# Designing a minibinder against a LacI/GalR-like sensor domain

The target is a transcriptional regulator LacI/GalR-like sensor domain-containing protein from Lentibacillus salicampi, possibly a single domain of it: MISRLFDYIDSGHEAMGNFCTKSEKLPTATFAVTDRLAIGAMSYLKEHGIKVPNNMAIAGIGNSEISQYLDPPLTTIDYKNEEAGTEAAKKILSVIHEKNSNKKIVLDYGLIIRDSV

The starting design is a 93-residue minibinder: SRRIRVEIIVPPDEEVAPLDPPIKAAEAAIALIRLLRVEDYRIAIIDPDDTIEATLERVDGGWKLTVDDPRGRWVFFIRENSPNEVTVRVRRE

Predicted starting complex, target first:
Amino acid sequence: MISRLFDYIDSGHEAMGNFCTKSEKLPTATFAVTDRLAIGAMSYLKEHGIKVPNNMAIAGIGNSEISQYLDPPLTTIDYKNEEAGTEAAKKILSVIHEKNSNKKIVLDYGLIIRDSV
Amino acid sequence: SRRIRVEIIVPPDEEVAPLDPPIKAAEAAIALIRLLRVEDYRIAIIDPDDTIEATLERVDGGWKLTVDDPRGRWVFFIRENSPNEVTVRVRRE
Repeated sequence: MISRLFDYIDSGHEAMGNFCTKSEKLPTATFAVTDRLAIGAMSYLKEHGIKVPNNMAIAGIGNSEISQYLDPPLTTIDYKNEEAGTEAAKKILSVIHEKNSNKKIVLDYGLIIRDSV
Repeated sequence: SRRIRVEIIVPPDEEVAPLDPPIKAAEAAIALIRLLRVEDYRIAIIDPDDTIEATLERVDGGWKLTVDDPRGRWVFFIRENSPNEVTVRVRRE
């Protein structure tokens, strides 16, 4: 129950801490698959004196309303087809060729550039 | 504010879906290449189910992204065809 509302921010914070403490070198960039995960990561970095973007760039996904009000404002990805309701549908479906040929996964998205990178 | 089209070319013997960790890593790398000016990246990818580490390095003709995940090591070769179009070839090592 509680994990659905707090997990993404708390999970992002915890995941960022795991990367920073377990690696010999800090990541130069972090990409969180939702804006809320990115918020959690940014919170960890602030607590530990790691500057965004100067020490680590951060980007998220979703172009949530809050992303523009973060400090720094969050770079994020905007998918056009939100009416489809699933991430696979949001990423434009892959074109499937015959099994004897290469397959293609096609992504088409908007990149919303802000100061977190 | 910028539309980006990415084609990821997958060999016929590989099963990779759009939400799989290697594809998420490729998406992240492509976004970062267009925004940052450094030659090499150590990339953390944060996902509710997985935490993925990848390295992105400049190579002749483009970029090489290396991703370690439980299914194996994945290598992506990324070529920027234009400001808004990217081609990626993937294989498992």

The site offers two exposed strand edges. The binder's first strand pairs with target residues Lys103 to Leu111, and its second with Thr28 to Val33, next to a target helix bearing Ala15, Met16 and Phe19. The binder's first helix lies against the target near Phe31, Tyr79 and Val117.

Every structure and outcome described here is a computational prediction, not a measurement.

## 1. A44L

With A44L, the modelled interaction gets stronger. Position 44, on the binder's second strand, keeps its backbone hydrogen bonds to target Ala29 and Phe31 and its packing against Phe19, Pro27 and Thr30. Leucine probably fills this largely nonpolar space better than a methyl group does. Binder Ile45 also picks up target Phe31, while Ile46 and Thr51 lose target Met16 and Phe19, respectively. This becomes the current lead.

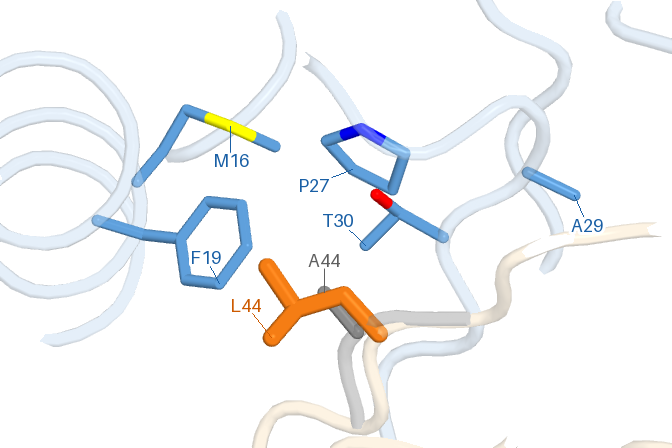
A44L near target Met16, Phe19, Pro27 and Thr30, with the old side chain gray, the new one orange and target residues blue. In every panel, a dashed line is a polar contact in that particular model; the text follows the consensus of the predictions, so the two can differ.

## 2. R3W + V10N + E53W

R3W + V10N + E53W is expected to reduce affinity sharply. On the binder's first strand, Trp3 packs against the target but gives up arginine's salt bridge and hydrogen bond to Asp108. Asn10 keeps the backbone pairing but loses valine's packing on target Lys103 and Ile105. On the third strand, Trp53 adds target Pro27 to its Phe19 contact. The first-strand losses may outweigh the added aromatic surface, though no replacement is tested separately.

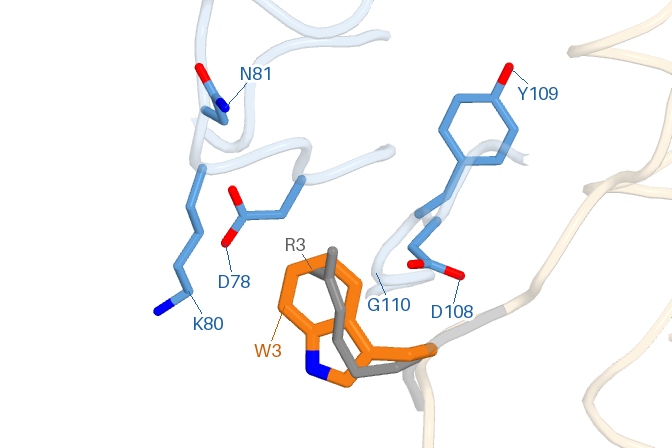
R3W beside target Lys80, Asp108, Tyr109 and Gly110.

## 3. A28G + L32F + Y41Q

A28G + L32F + Y41Q is computed to be favorable. In the binder's first helix, Leu32 only grazes the target, whereas Phe32 settles against Ala29, Thr30, Phe31, Ala57, Ile58, Ala59 and Val117. One turn away, Gly28 gives up most of alanine's contact with target Phe31. On the second strand, Gln41 trades tyrosine's packing for a hydrogen bond to target Thr28. Filling a hydrophobic hollow with the ring is an attractive explanation, but the gain belongs to the combination. All three replacements enter the current lead.

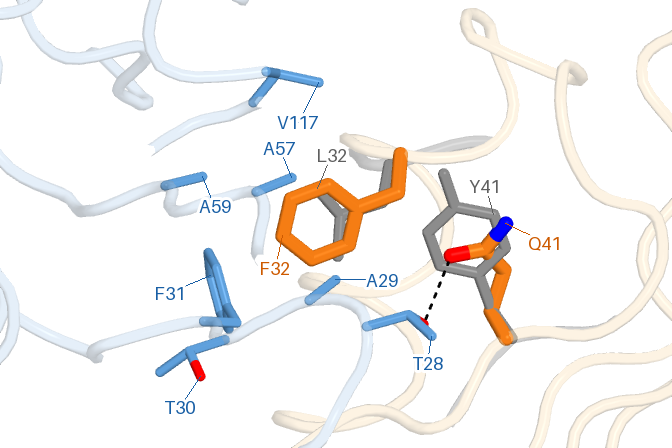
L32F and Y41Q with target Thr28, Ala29, Phe31, Ala57, Ala59 and Val117.

## 4. E7Y + E27D + F32Y

After E7Y + E27D + F32Y, the modelled interaction is much weaker. Binder Tyr7 swaps a salt bridge to target Lys104 for packing on Lys104 and Val106. In the helix, Asp27 keeps the hydrogen bond to target Tyr79 but leaves Phe31. Tyr32 hydrogen-bonds to the backbone of target Thr30 and Ala59, yet loses Phe31, Ala57 and Ile58. Its hydroxyl may fit the hollow poorly, but any of the three could contribute.

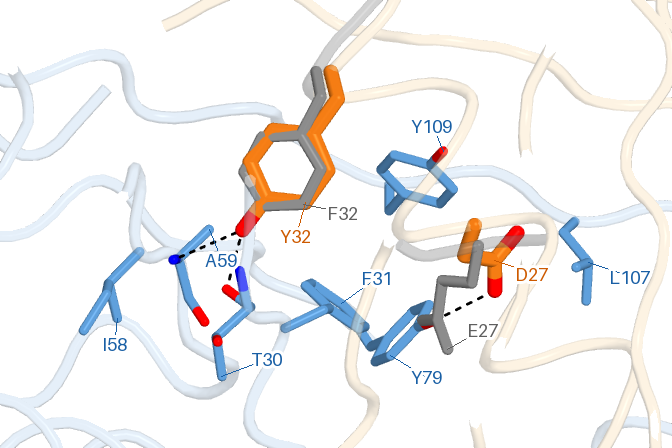
F32Y and E27D among target Thr30, Phe31, Ala59 and Tyr79.

## 5. I9V

I9V leaves predicted affinity essentially unchanged. Both residues rest on target Asn102 from the binder's first strand, and both are beta-branched, which suits a strand. Isoleucine's extra carbon seems to add little. The current lead keeps Ile9.

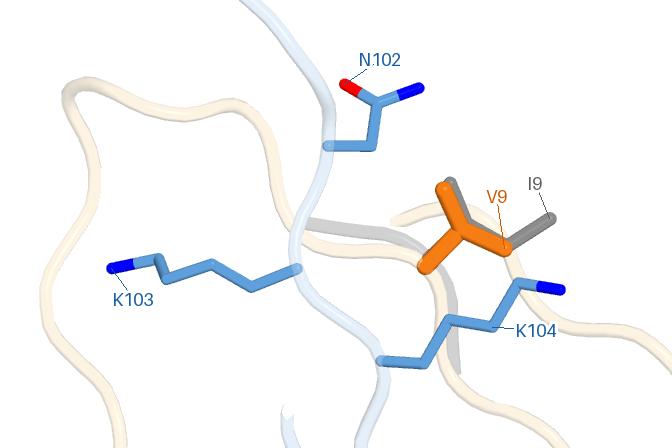
I9V next to target Asn102, Lys103 and Lys104.

## 6. E15A + F32P + T51Y

E15A + F32P + T51Y is computed to be highly unfavorable, and no reliable bound arrangement emerges. In the current lead, loop residue Glu15 and third-strand Thr51 only brush target Lys103 and Ala15, respectively, while Phe32 is extensively packed. Proline is the likeliest cause, since it removes the ring and tends to disrupt helices, but its effect is not isolated.

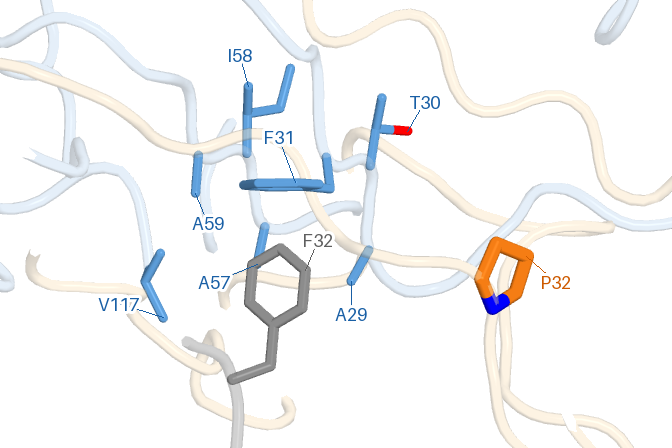
F32P laid onto the earlier design's pose, near target Ala29, Phe31, Ala57 and Val117.

## 7. P18D + L36R

P18D + L36R is expected to enhance affinity. Neither position 18, in the binder's first helix, nor 36, in the following loop, holds a lasting target contact before or after. Elsewhere, binder Glu7 and Ile8 gain packing on target Lys104 and Leu107. Charged side chains may suit these positions better if they face solvent, but the contacts offer no direct explanation. Both replacements join the current lead.

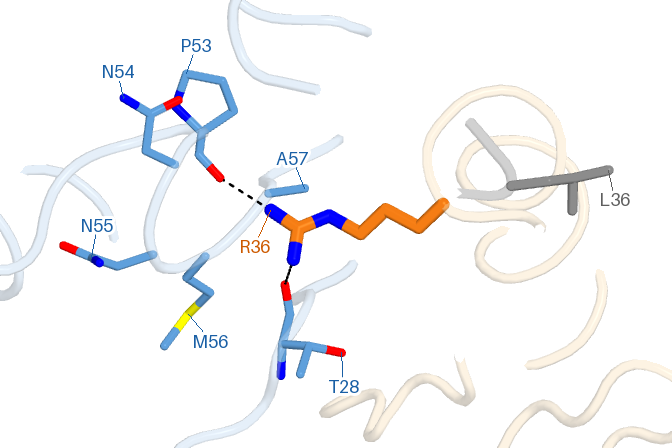
L36R with target Thr28, Asn54, Asn55 and Ala57.

## 8. F32Q

F32Q makes the modelled interaction far weaker. Where the binder's ring packs on target Ala29, Thr30, Phe31, Ala57, Ala59 and Val117, glutamine just skims Ala29 and Phe31. The first strand suffers too, losing packing on target Leu107 and Ile105 and the salt bridge to Lys104. This single replacement shows that position 32 matters, probably because a flexible polar amide cannot stand in for a broad hydrophobic ring.

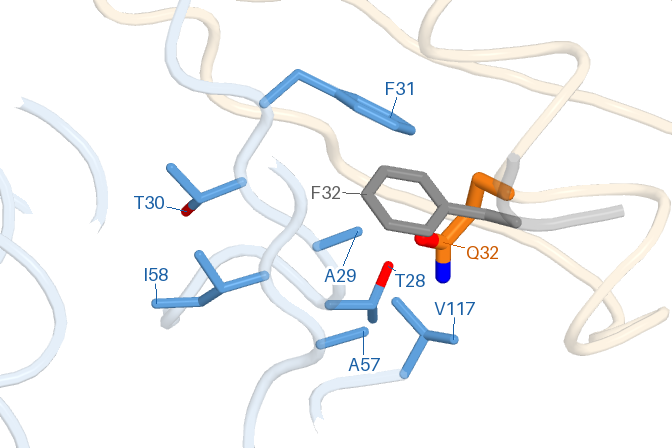
F32Q facing target Ala29, Thr30, Phe31, Ala57 and Val117.

## 9. R2K + F32M

R2K + F32M is expected to reduce affinity. Binder Lys2 preserves the positive charge and the backbone hydrogen bond to target Leu111. Met32 still reaches target Ala29, Ala57 and Val117, but not Thr30, Phe31 or Ala59. The contacts point to position 32, where a slender hydrophobic chain seems only a partial substitute for the ring, though Lys2 may play a part.

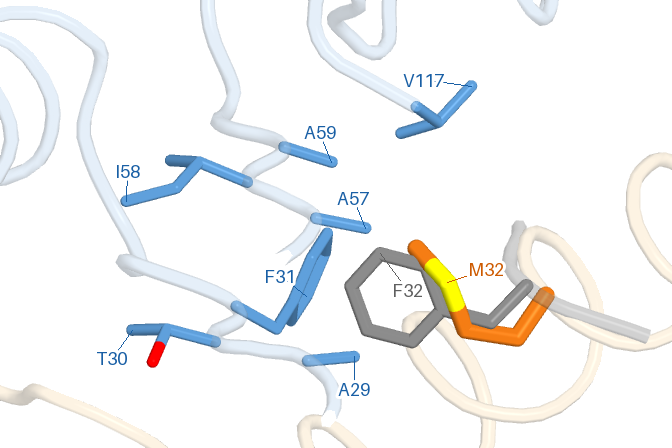
F32M among target Ala29, Phe31, Ala57, Ala59 and Val117.

## 10. R36F + L44M

With R36F + L44M, the modelled interaction weakens. Binder Phe36, like the arginine, finds no stable partner on the target. Met44 retains leucine's backbone bonds and its packing on target Met16, Phe19, Pro27 and Thr30. The unchanged contacts leave the loss unexplained; an exposed ring or methionine's greater flexibility could be responsible.

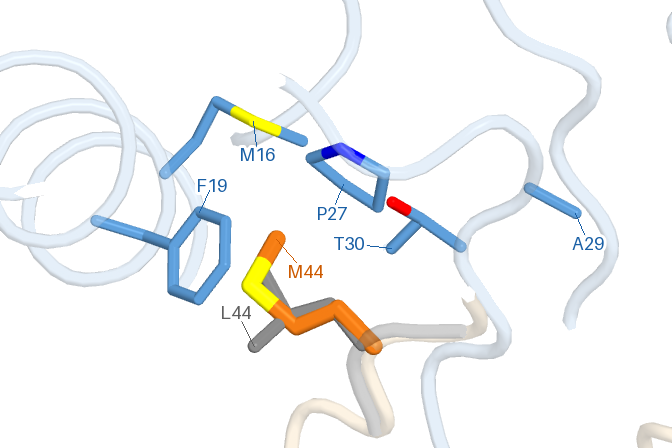
L44M against target Met16, Phe19, Pro27 and Thr30.

## 11. I45M + D47E

I45M + D47E is computed to be strongly unfavorable. On the binder's second strand, Met45 packs on target Phe31, which isoleucine hardly reaches, and Glu47 keeps the contact with Val33. However, the whole binder shifts: Val6 and Ile8 lose target Leu107, and Pro12 loses its hydrogen bond to Lys103. Longer side chains at one strand edge may disturb the fit at the other.

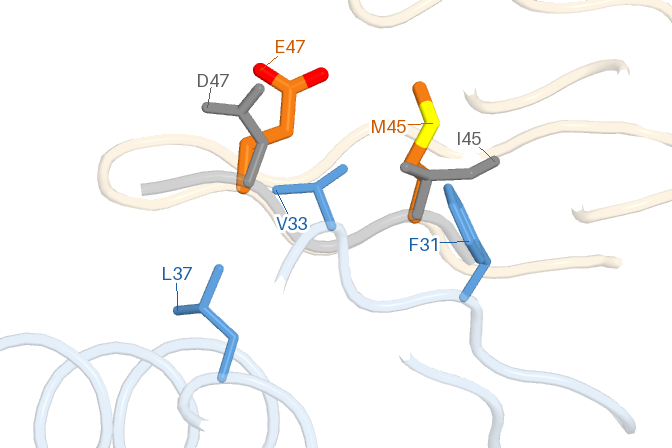
D47E and I45M beside target Phe31, Val33 and Leu37.

## 12. R2E + E53N

For R2E + E53N, predicted affinity falls steeply, and the binder cannot be placed with confidence. In the current lead, Arg2 bonds to target Leu111 through its backbone and Glu53 packs on Phe19. Reversing one charge and removing another might upset the binder's fold or electrostatics, but those contacts do not account for so large an effect.

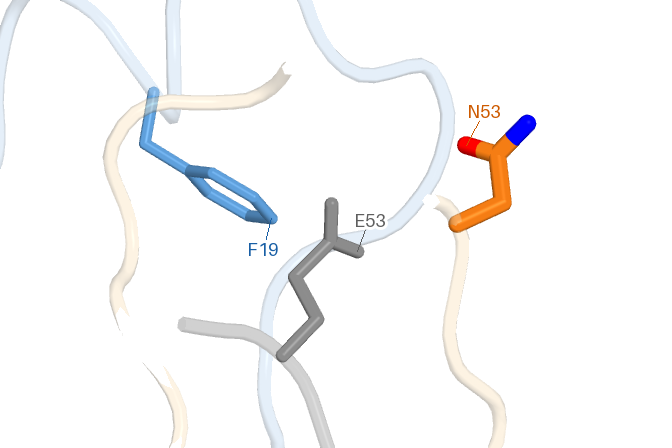
E53N laid onto the earlier design's pose, beside target Phe19.

## 13. I8V

I8V is computed to be about neutral. Valine keeps the first strand's backbone hydrogen bond to target Ile105 but no longer reaches Leu107, while binder Ile9 gains packing on target Lys104. The Leu107 contact from this position appears dispensable or easily offset. Ile8 stays in the current lead.

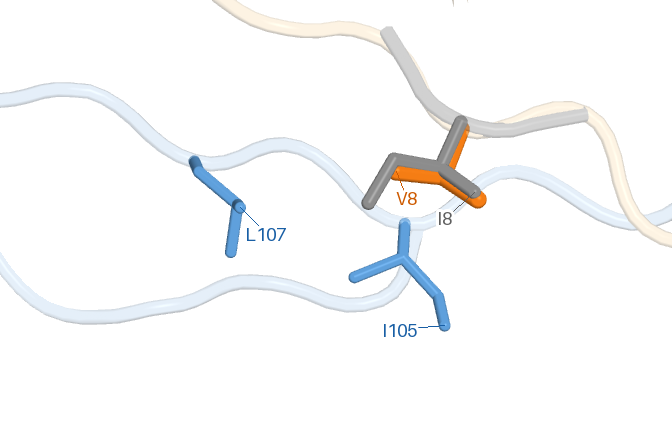
I8V with target Ile105 and Leu107.

## 14. L35H

L35H leaves the modelled interaction about as strong as before. At the end of the binder's first helix, histidine leans on target Val117 as leucine does. This spot may be exposed enough to accept a more polar residue. The current lead retains Leu35.

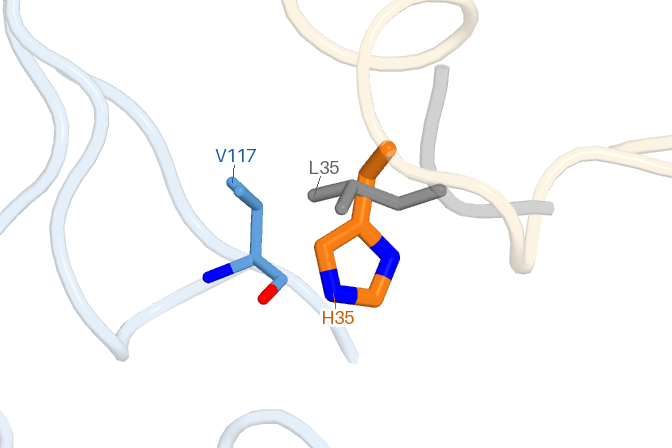
L35H against target Val117.

## 15. D20E

D20E has no appreciable effect on predicted affinity. Asp20, in the binder's first helix, is only marginally in touch with target Lys91, and the longer glutamate forms no lasting contact. With the charge conserved, there is probably little to gain or lose. The current lead is unchanged.

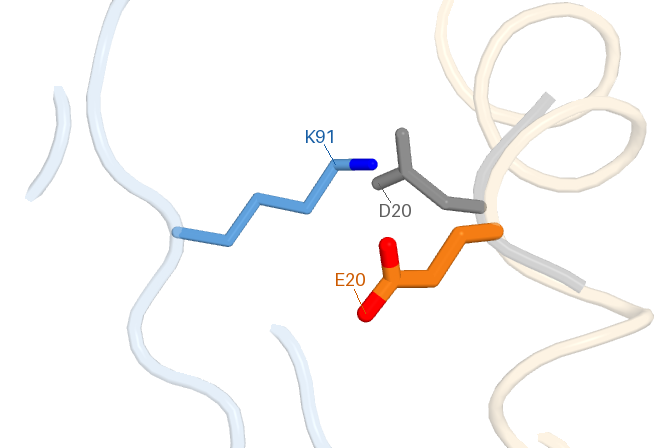
D20E near target Lys91.

## 16. E27D

E27D, this time alone, is computed to be unfavorable. Binder Asp27 still hydrogen-bonds to target Tyr79 and packs on Phe31, but Val6 loses its contact with target Leu107. The shorter side chain may maintain its bond at some cost to the surrounding fit, and aspartate is also less suited to helices. This replacement could therefore explain part of the loss in candidate 4.

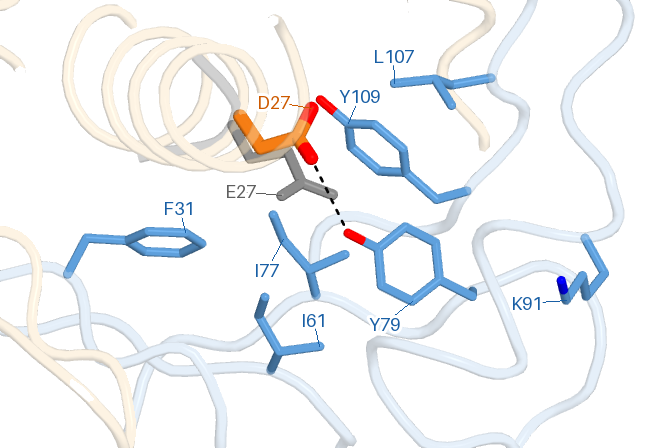
E27D among target Phe31, Tyr79, Leu107 and Tyr109.

## 17. I43F + L44A

I43F + L44A is expected to reduce affinity greatly, with no dependable model of the complex. In the current lead, second-strand Ile43 just grazes target Ala29, while Leu44 packs on Met16, Phe19, Pro27 and Thr30. Alanine presumably gives back leucine's advantage, but the starting design docks with Ala44. That suggests the bulky Phe43 contributes, perhaps by crowding the strand pairing.

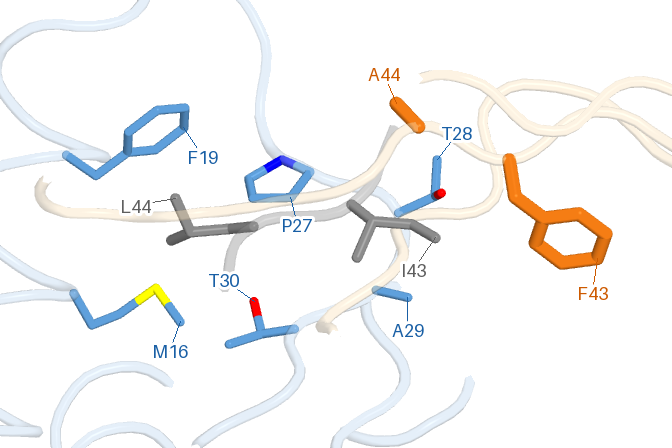
L44A and I43F laid onto the earlier design's pose, near target Met16, Phe19, Pro27 and Ala29.

## What this target wants from a binder

The best design overall is candidate 7, which carries P18D + A28G + L32F + L36R + Y41Q + A44L. It has a confidently modelled interface and is predicted to bind far more strongly than the starting design.

Its sequence is: SRRIRVEIIVPPDEEVADLDPPIKAAEGAIAFIRLRRVEDQRILIIDPDDTIEATLERVDGGWKLTVDDPRGRWVFFIRENSPNEVTVRVRRE

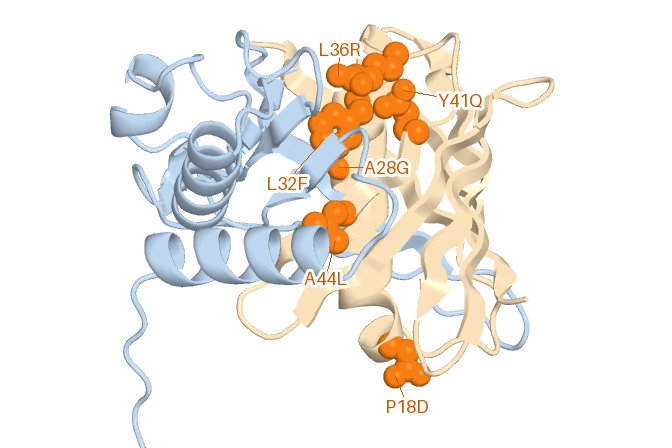
The final complex, with the target pale blue, the binder pale orange and side chains that differ from the start as orange spheres.

The predictions favor a binder that pairs with both strand edges, through its residues 2 to 10 and 42 to 46, and fills the adjoining hydrophobic surfaces. Phenylalanine is the preferred residue tried at binder position 32, in the hollow around target Ala29, Phe31, Ala57 and Val117. Leucine is favored at 44, against target Met16, Phe19 and Pro27, and glutamate over aspartate at 27, facing target Tyr79.

The evidence for other binder positions comes from combined replacements and is less certain. It supports keeping Arg3 and Glu7 for their salt bridges to target Asp108 and Lys104, nonpolar Val10 against target Ile105, Gly28 and Gln41 alongside Phe32, and charged residues at 18 and 36. Binder positions 8, 9, 20 and 35 tolerate the modest changes tried, without predicted benefit.

The predictions argue most clearly against a polar side chain or loss of the ring at binder position 32. They also advise caution with larger side chains at 43, 45 and 47, and with altering the charges at 2 and 53 together.